The binder, a nanobody, covers a stretch of helices and loops on a DUF2087 domain-containing protein from a Bacteroidota bacterium. The surface offers aromatic and aliphatic side chains and exposed loop backbone, with several charged residues alongside.

Target sequence: MTWEALLEKIEKRFGTSPSEEALLFLIGLNELGGWPAGEERQVKADLIRLGTAVLLCRAGYLERTGTDAEGWPVYERRAPLPPWPAAQQRRFLREAILSYFAEIGEL

Starting nanobody: QVQLQESGGGLVQPGGSLRLSCAASGSDVSRYIVGWYRQAPGKQREPVAISILGGKTLYAEPVKGRFTISRDNAQNKVYLQMNSLKPEDTAVYYCWLISLSNLGSSWGQGTQVTVSS

The structures here are predictions, and every verdict on binding is computed from them rather than measured. Numbering is sequential along each chain and follows no antibody scheme. Substitutions are always in the binder, and the residues they touch belong to the target.

## Step 1: Positions 30 and 58

We change serine 30 to arginine in CDR1 and leucine 58 to phenylalanine in CDR2. The serine grazes target Phe14, and the leucine rests on Gly34. The pair is predicted to boost binding and becomes the running best. Arg30 packs against Phe14 and hydrogen-bonds to the Arg13 backbone, while Phe58 covers Gly33 and Gly34. Either could account for the gain.

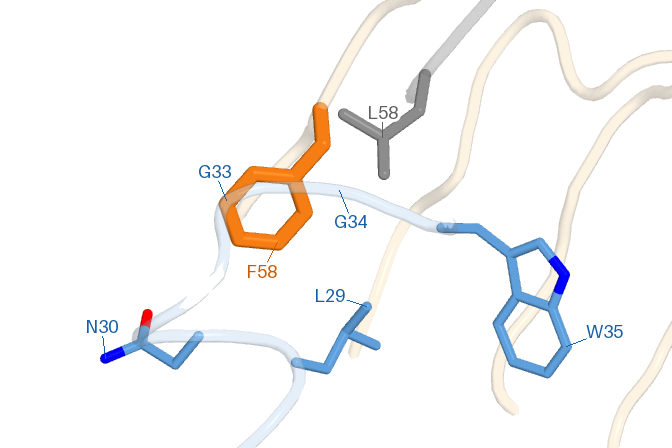
Leucine 58 to phenylalanine beside target Gly33 and Gly34, with the old side chain gray, the new one orange and target residues blue. Dashes in these pictures mark polar contacts in a single prediction; a bond that most other predictions lack is treated as absent in the text.

## Step 2: Position 31

Arginine 31 to leucine replaces a CDR1 residue that lies against target Gly15 and Thr16 and hydrogen-bonds to the Gly15 backbone. The variant is predicted to bind more weakly and is dropped. Leucine keeps the packing but cannot make that bond, a likely cost, and binder Arg30 loses Phe14.

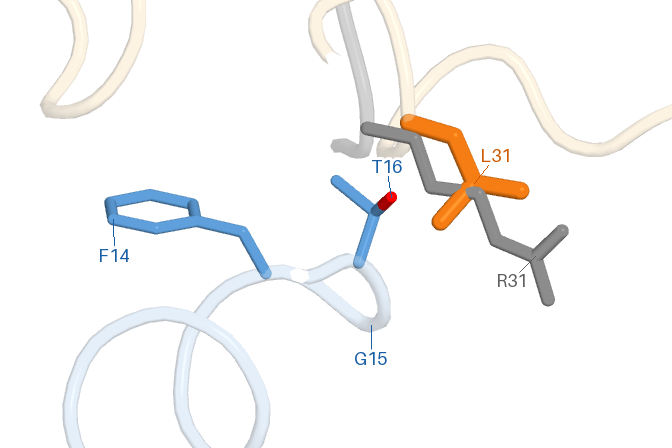
Arginine 31 to leucine near target Gly15 and Thr16.

## Step 3: Position 52

Next is isoleucine 52 to leucine, where CDR2 touches target Leu29. This is predicted to stabilize the complex and is carried forward. Leu52 now meets Leu26. Binder Phe58 picks up Leu29, Leu103 gains Glu21, and Leu100 trades Thr16 for Ala22. Moving the side chain's branch point probably lets the hydrophobic surfaces settle together.

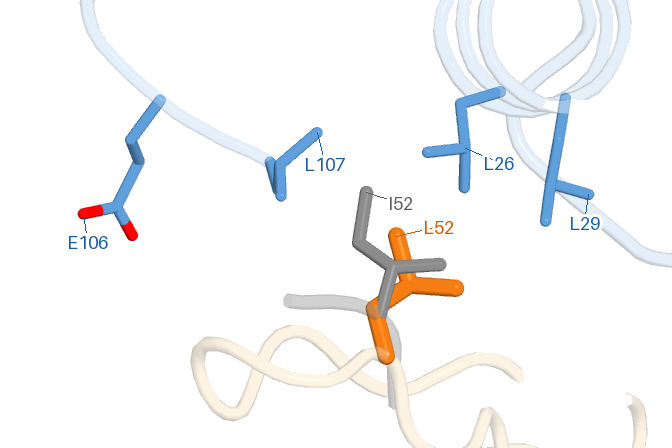
Isoleucine 52 to leucine with target Leu26 and Leu29.

## Step 4: Positions 31 and 96

Arginine 31 to phenylalanine comes with tryptophan 96 to lysine in CDR3. The arginine holds the target's Gly15 backbone, while the tryptophan touches Trp35 and hydrogen-bonds to Glu40. Predicted binding is far weaker, and neither stays. Phe31 meets Phe14 and Gly15, and Lys96 forms a salt bridge with Glu40. That apparently cannot repay the lost tryptophan packing and hydrogen bonds to target Arg13, Gly15 and Trp35.

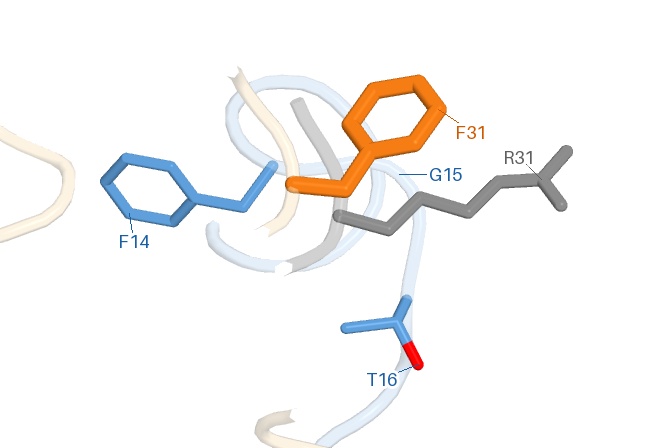
Arginine 31 to phenylalanine beside target Phe14 and Gly15.

## Step 5: Position 100

Leucine 100 to isoleucine alters a CDR3 contact with target Pro18, Ala22 and Leu26. Predicted binding hardly moves, so leucine stays. Isoleucine lies against Thr16 and Pro18 and retains a backbone-to-backbone hydrogen bond with Ser19, which may make the repacking tolerable.

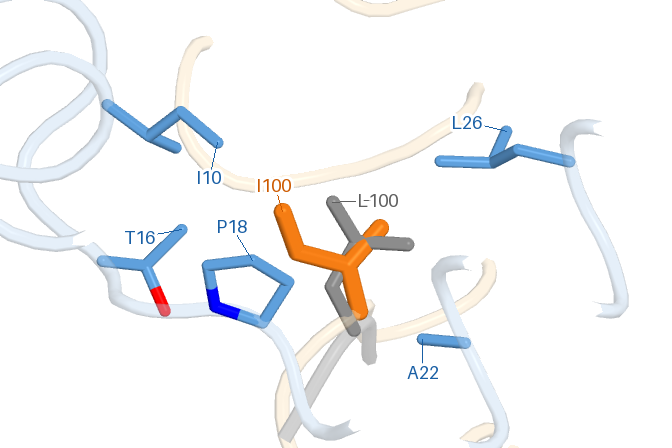
Leucine 100 to isoleucine among target Thr16, Pro18, Ala22 and Leu26.

## Step 6: Position 30

Reverting arginine 30 to serine removes the side chain that engages target Arg13 and Phe14. This is expected to make little difference, and the running best keeps arginine. Serine only brushes Phe14, so the arginine's contacts look dispensable, pointing to Phe58 as the useful half of step 1.

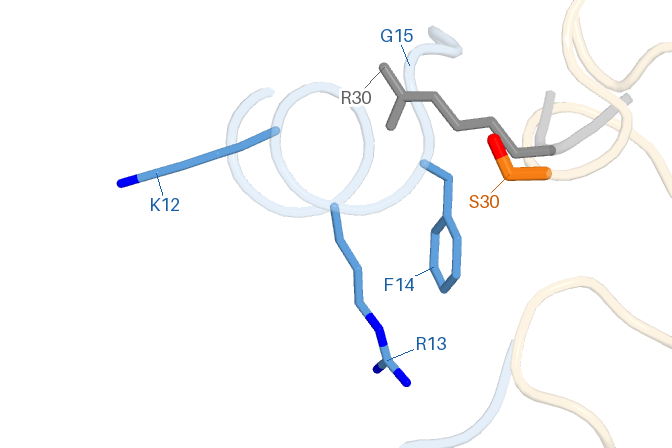
Arginine 30 to serine near target Arg13 and Phe14.

## Step 7: Positions 50 and 53

In CDR2 we change isoleucine 50 to arginine and leucine 53 to histidine, at contacts with target Trp35 and Phe14 respectively. Together they are predicted to destabilize the complex severely and are discarded. Both contacts survive, and the His53 backbone bonds to Arg13, but binder Leu100 loses Pro18 and Ser19. Burying polar groups against aromatic residues may be costly, though we cannot apportion the loss.

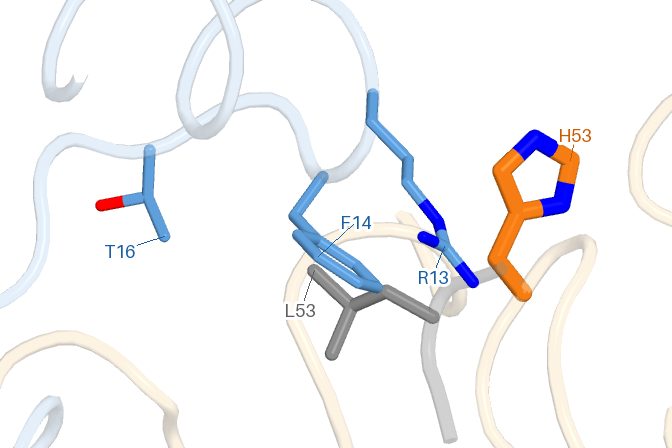
Leucine 53 to histidine beside target Arg13 and Phe14.

## Step 8: Position 33

Isoleucine 33 to methionine changes a CDR1 residue seated on target Phe25 and Leu26. Modelled binding is about the same, and isoleucine remains. Methionine keeps Phe25 and exchanges Leu26 for Leu29 and Trp35, plausibly an even trade of hydrophobic contacts.

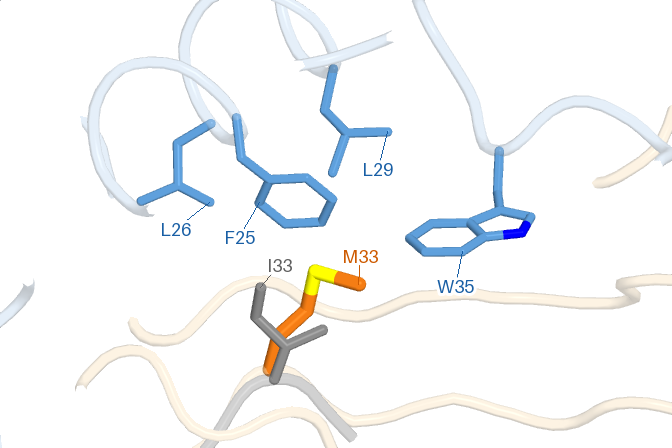
Isoleucine 33 to methionine among target Phe25, Leu26, Leu29 and Trp35.

## Step 9: Position 103

Now take leucine 103 to glycine in CDR3. The leucine nestles among target Glu21, Ala22, Phe25 and Ile48, its backbone hydrogen-bonded to Lys44. The substitution is predicted to diminish binding sharply and is rejected. Glycine merely grazes Lys44, and binder Ser105 also loses its bond there. Binder Ile98 and Leu100 reach Phe25 but probably cannot fill the vacated space.

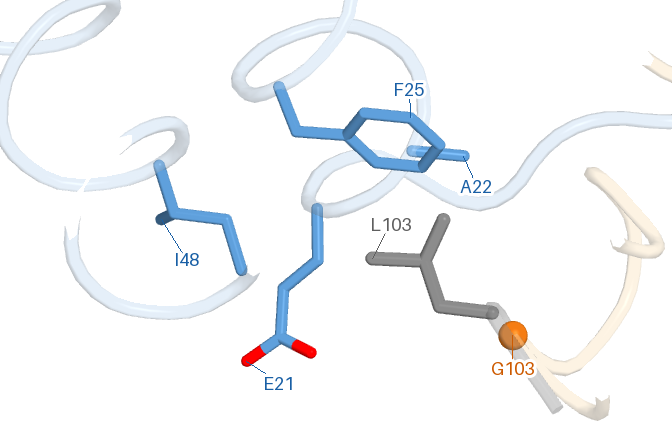
Leucine 103 to glycine with target Glu21, Ala22, Phe25 and Ile48.

## Step 10: Positions 98 and 103

Isoleucine 98 to tyrosine, at a CDR3 contact with target Trp35 and Lys44, accompanies leucine 103 to isoleucine beside Phe25 and Ile48. The combination is expected to hurt badly, so the running best stands. Tyr98 meets Phe25 and Trp35, while Ile103 reaches neither Phe25 nor Ile48. Crowding by the ring, altered branching, or both could be responsible.

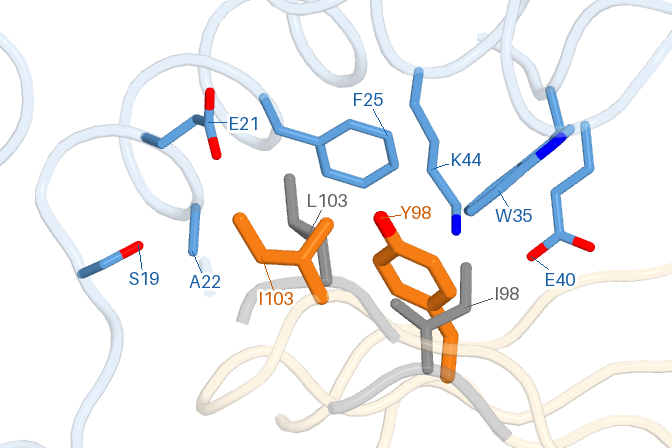
Isoleucine 98 to tyrosine and leucine 103 to isoleucine around target Phe25, Trp35 and Lys44.

## Step 11: Positions 30 and 58

We revert both arginine 30 to serine, by target Arg13 and Phe14, and phenylalanine 58 to leucine, on Leu29, Gly33 and Gly34. This design is predicted to bind more weakly and is set aside. Leu58 misses Gly33, and binder Lys56 loses a hydrogen bond to Asn30. Since serine alone changes little, the ring probably matters, its flat face suiting the exposed glycine backbone.

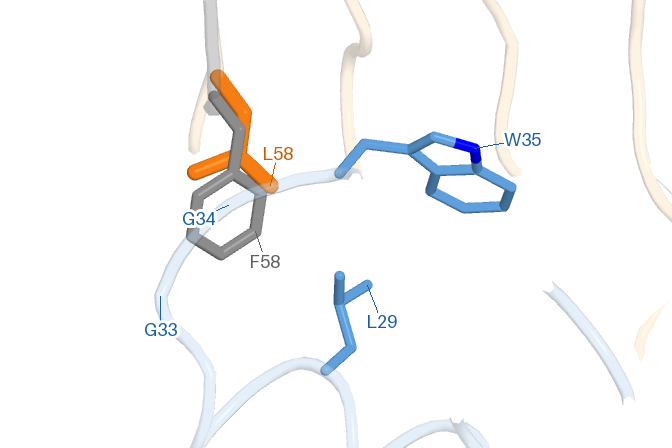
Phenylalanine 58 to leucine beside target Leu29, Gly33 and Gly34.

## Step 12: Positions 54 and 103

Glycine 54 to alanine, where CDR2 skims target Arg13, Phe14, Glu106 and Leu107, joins leucine 103 to arginine in the hollow by Phe25. Predicted binding falls steeply, and both are dropped. Ala54 makes scant contact. Arg103 gains a salt bridge with Glu21 but loses Ala22 and Ile48, and CDR1 contacts rearrange. Charge may be a poor exchange for packing, although alanine could contribute.

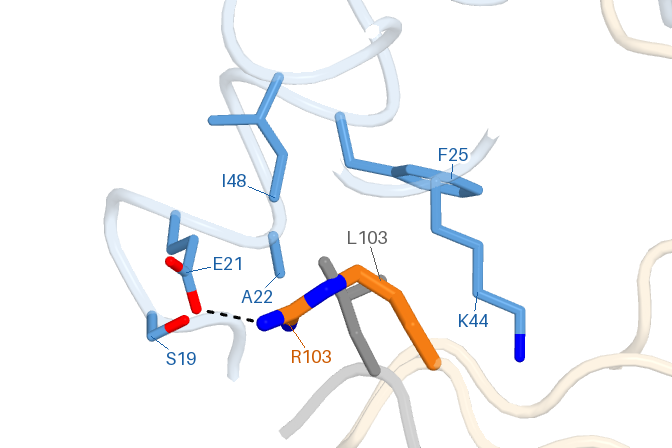
Leucine 103 to arginine near target Glu21, Phe25 and Lys44.

## Step 13: Positions 58 and 103

Phenylalanine 58 to tyrosine, over target Leu29 and the glycine pair, is combined with leucine 103 to lysine, by Ala22, Phe25 and Ile48. They are predicted to destabilize the complex and are not kept. The binder shifts, leaving Tyr58 on Gly33 alone and Lys103 on Phe25 and Lys44. Thinner packing at either site could explain it.

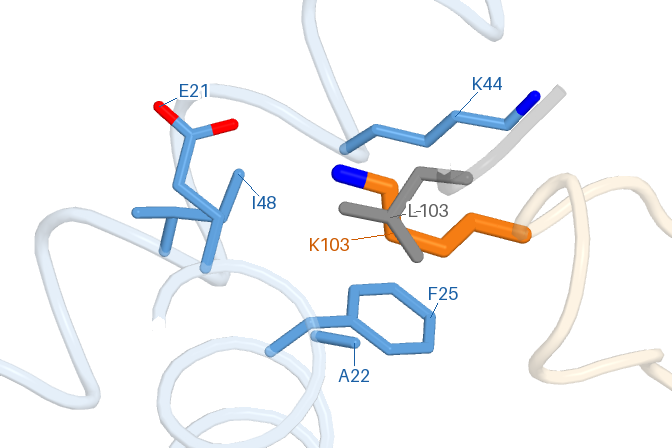
Leucine 103 to lysine with target Phe25, Lys44 and Ile48.

## Step 14: Positions 50 and 103

Isoleucine 50 to phenylalanine and leucine 103 to tyrosine enlarge the residues on target Trp35 and in the Phe25 hollow. Much weaker binding is predicted, and the running best holds. In a shifted pose, Phe50 leaves Trp35 for Gly33 and Gly34, while Tyr103 bonds to the Ala22 backbone but misses Ile48. One or both rings may be too bulky.

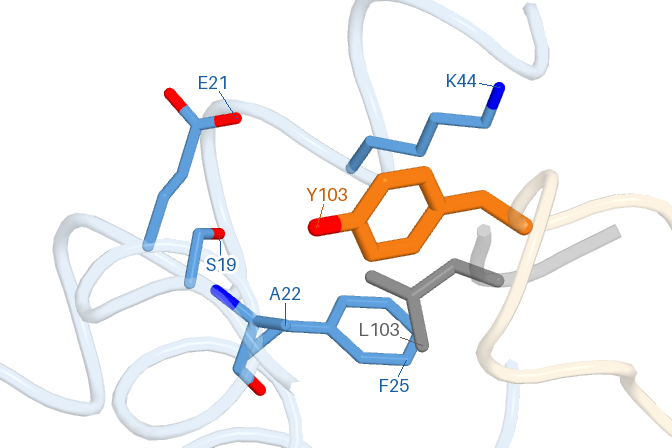
Leucine 103 to tyrosine near target Ala22, Phe25 and Lys44, with the old binder laid onto the new pose.

## Step 15: Positions 30 and 98

Here arginine 30 to asparagine, at target Arg13 and Phe14, accompanies isoleucine 98 to glutamine, at Trp35 and Lys44. The pair is expected to hurt and goes no further. Asn30 bonds to the Phe14 backbone, while Gln98 leaves Trp35 and makes only glancing contacts. Lost hydrophobic packing is a plausible cause, though it is not isolated.

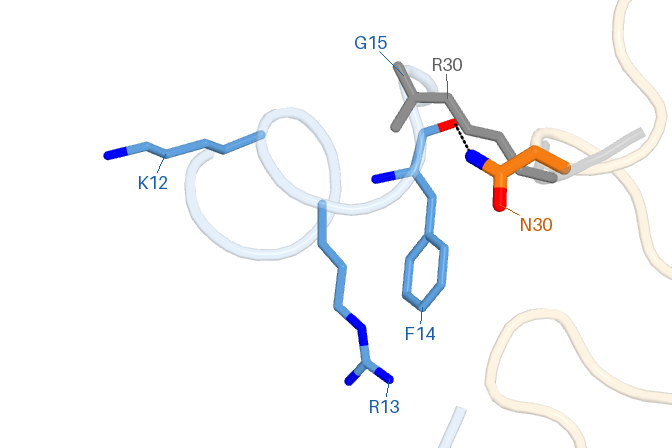
Arginine 30 to asparagine beside target Arg13 and Phe14.

## Step 16: Positions 30 and 31

Arginine 30 to isoleucine and arginine 31 to lysine replace the side chains bonded to the target's Arg13 and Gly15 backbone. Predicted binding is essentially unchanged, and the arginines stay. Both bonds vanish, but Ile30 still touches Phe14 and Lys31 touches Gly15. The missing bond alone therefore seems insufficient to explain step 2; positive charge at 31 may count.

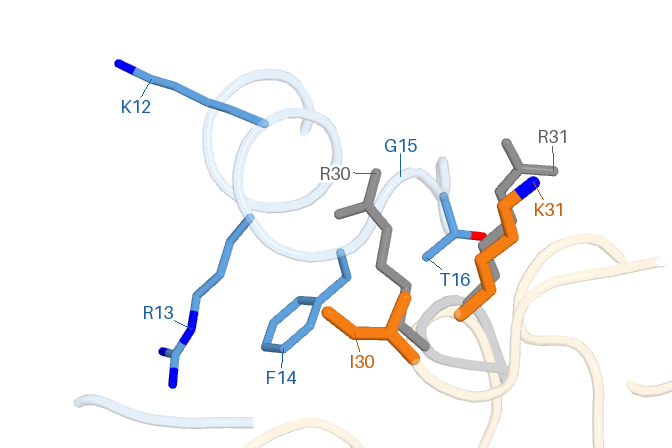
Arginine 30 to isoleucine and arginine 31 to lysine along target Arg13, Phe14 and Gly15.

## Step 17: Position 58

Phenylalanine 58 to tyrosine now comes alone, on target Leu29, Gly33 and Gly34. It is expected neither to help nor to hurt, so phenylalanine remains. Tyrosine preserves those contacts, suggesting that either ring serves and implicating Lys103 in step 13.

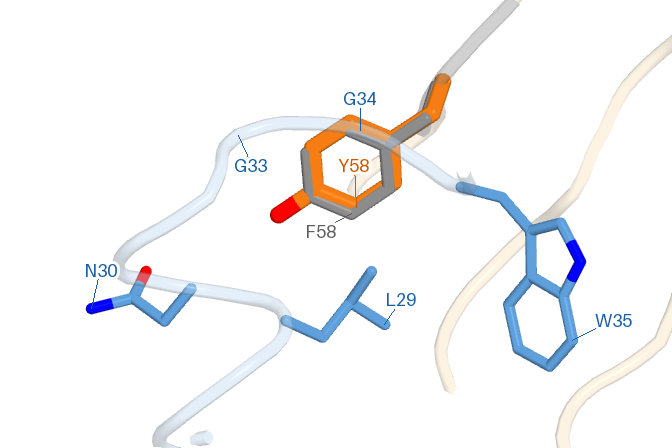
Phenylalanine 58 to tyrosine over target Leu29, Gly33 and Gly34.

## Step 18: Position 30

Arginine 30 to aspartate reverses the charge at the contact with target Arg13 and Phe14. It is predicted to diminish binding greatly and is rejected. Aspartate hardly reaches Phe14, but the same is true of the tolerated serine, so contacts do not explain this. Negative charge near backbone carbonyls might be unfavorable.

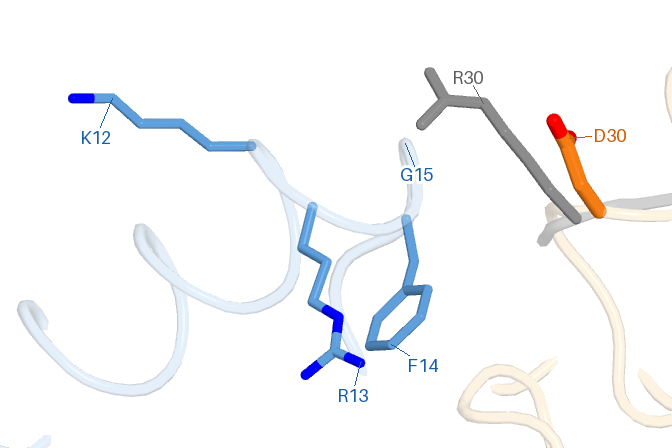
Arginine 30 to aspartate near target Arg13 and Phe14.

## Step 19: Position 103

Leucine 103 to phenylalanine puts a ring where leucine meets target Glu21, Ala22, Phe25 and Ile48. The variant is predicted to bind more weakly, and leucine stays. Phenylalanine keeps most contacts, swapping Glu21 for packing against Lys44. That may explain why it costs less than glycine, though its shape presumably fits less well than leucine's.

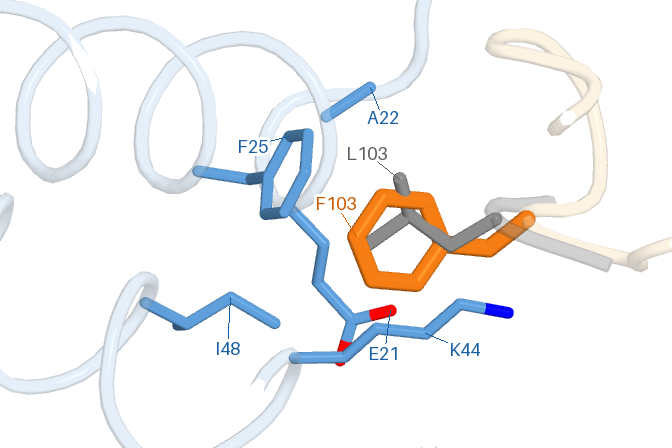
Leucine 103 to phenylalanine among target Ala22, Phe25, Lys44 and Ile48.

## The resulting design

The best design is that of step 3, carrying serine 30 to arginine, isoleucine 52 to leucine and leucine 58 to phenylalanine. It is predicted to bind far more tightly than the start, with a confidently modelled interface.

Final sequence: QVQLQESGGGLVQPGGSLRLSCAASGSDVRRYIVGWYRQAPGKQREPVAISLLGGKTFYAEPVKGRFTISRDNAQNKVYLQMNSLKPEDTAVYYCWLISLSNLGSSWGQGTQVTVSS

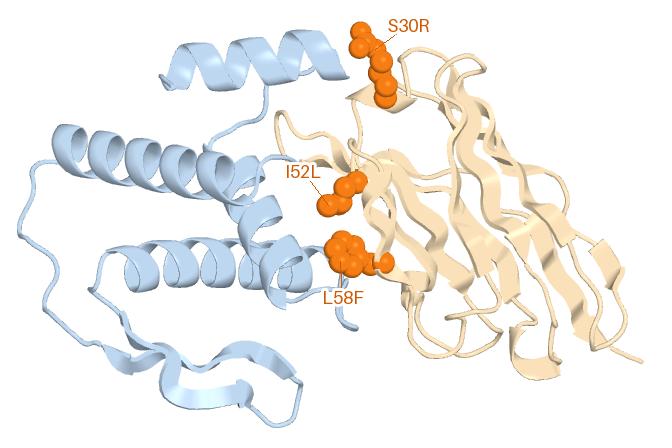
The final complex, with the target pale blue, the binder pale orange and side chains that differ from the start as orange spheres.

## What this target wants

The predictions favor closely fitted hydrophobic packing. The clearest preference is for leucine at binder position 103, against target Ala22, Phe25 and Ile48. They also favor leucine at 52 against Leu26, and phenylalanine or tyrosine at 58 over Gly33 and Gly34. Binder Ile50, Trp96 and Ile98 surround target Trp35 and look worth keeping, though each is replaced only in a paired substitution.

There is more latitude at binder 33 and 100, which accept similar hydrophobic residues, and at 30, which takes arginine, serine or, alongside Lys31, isoleucine. Position 31 appears to prefer a long, positive side chain. The predictions argue against aspartate at 30, polar replacements around target Trp35, and emptying, enlarging or charging position 103, even when a new salt bridge is on offer.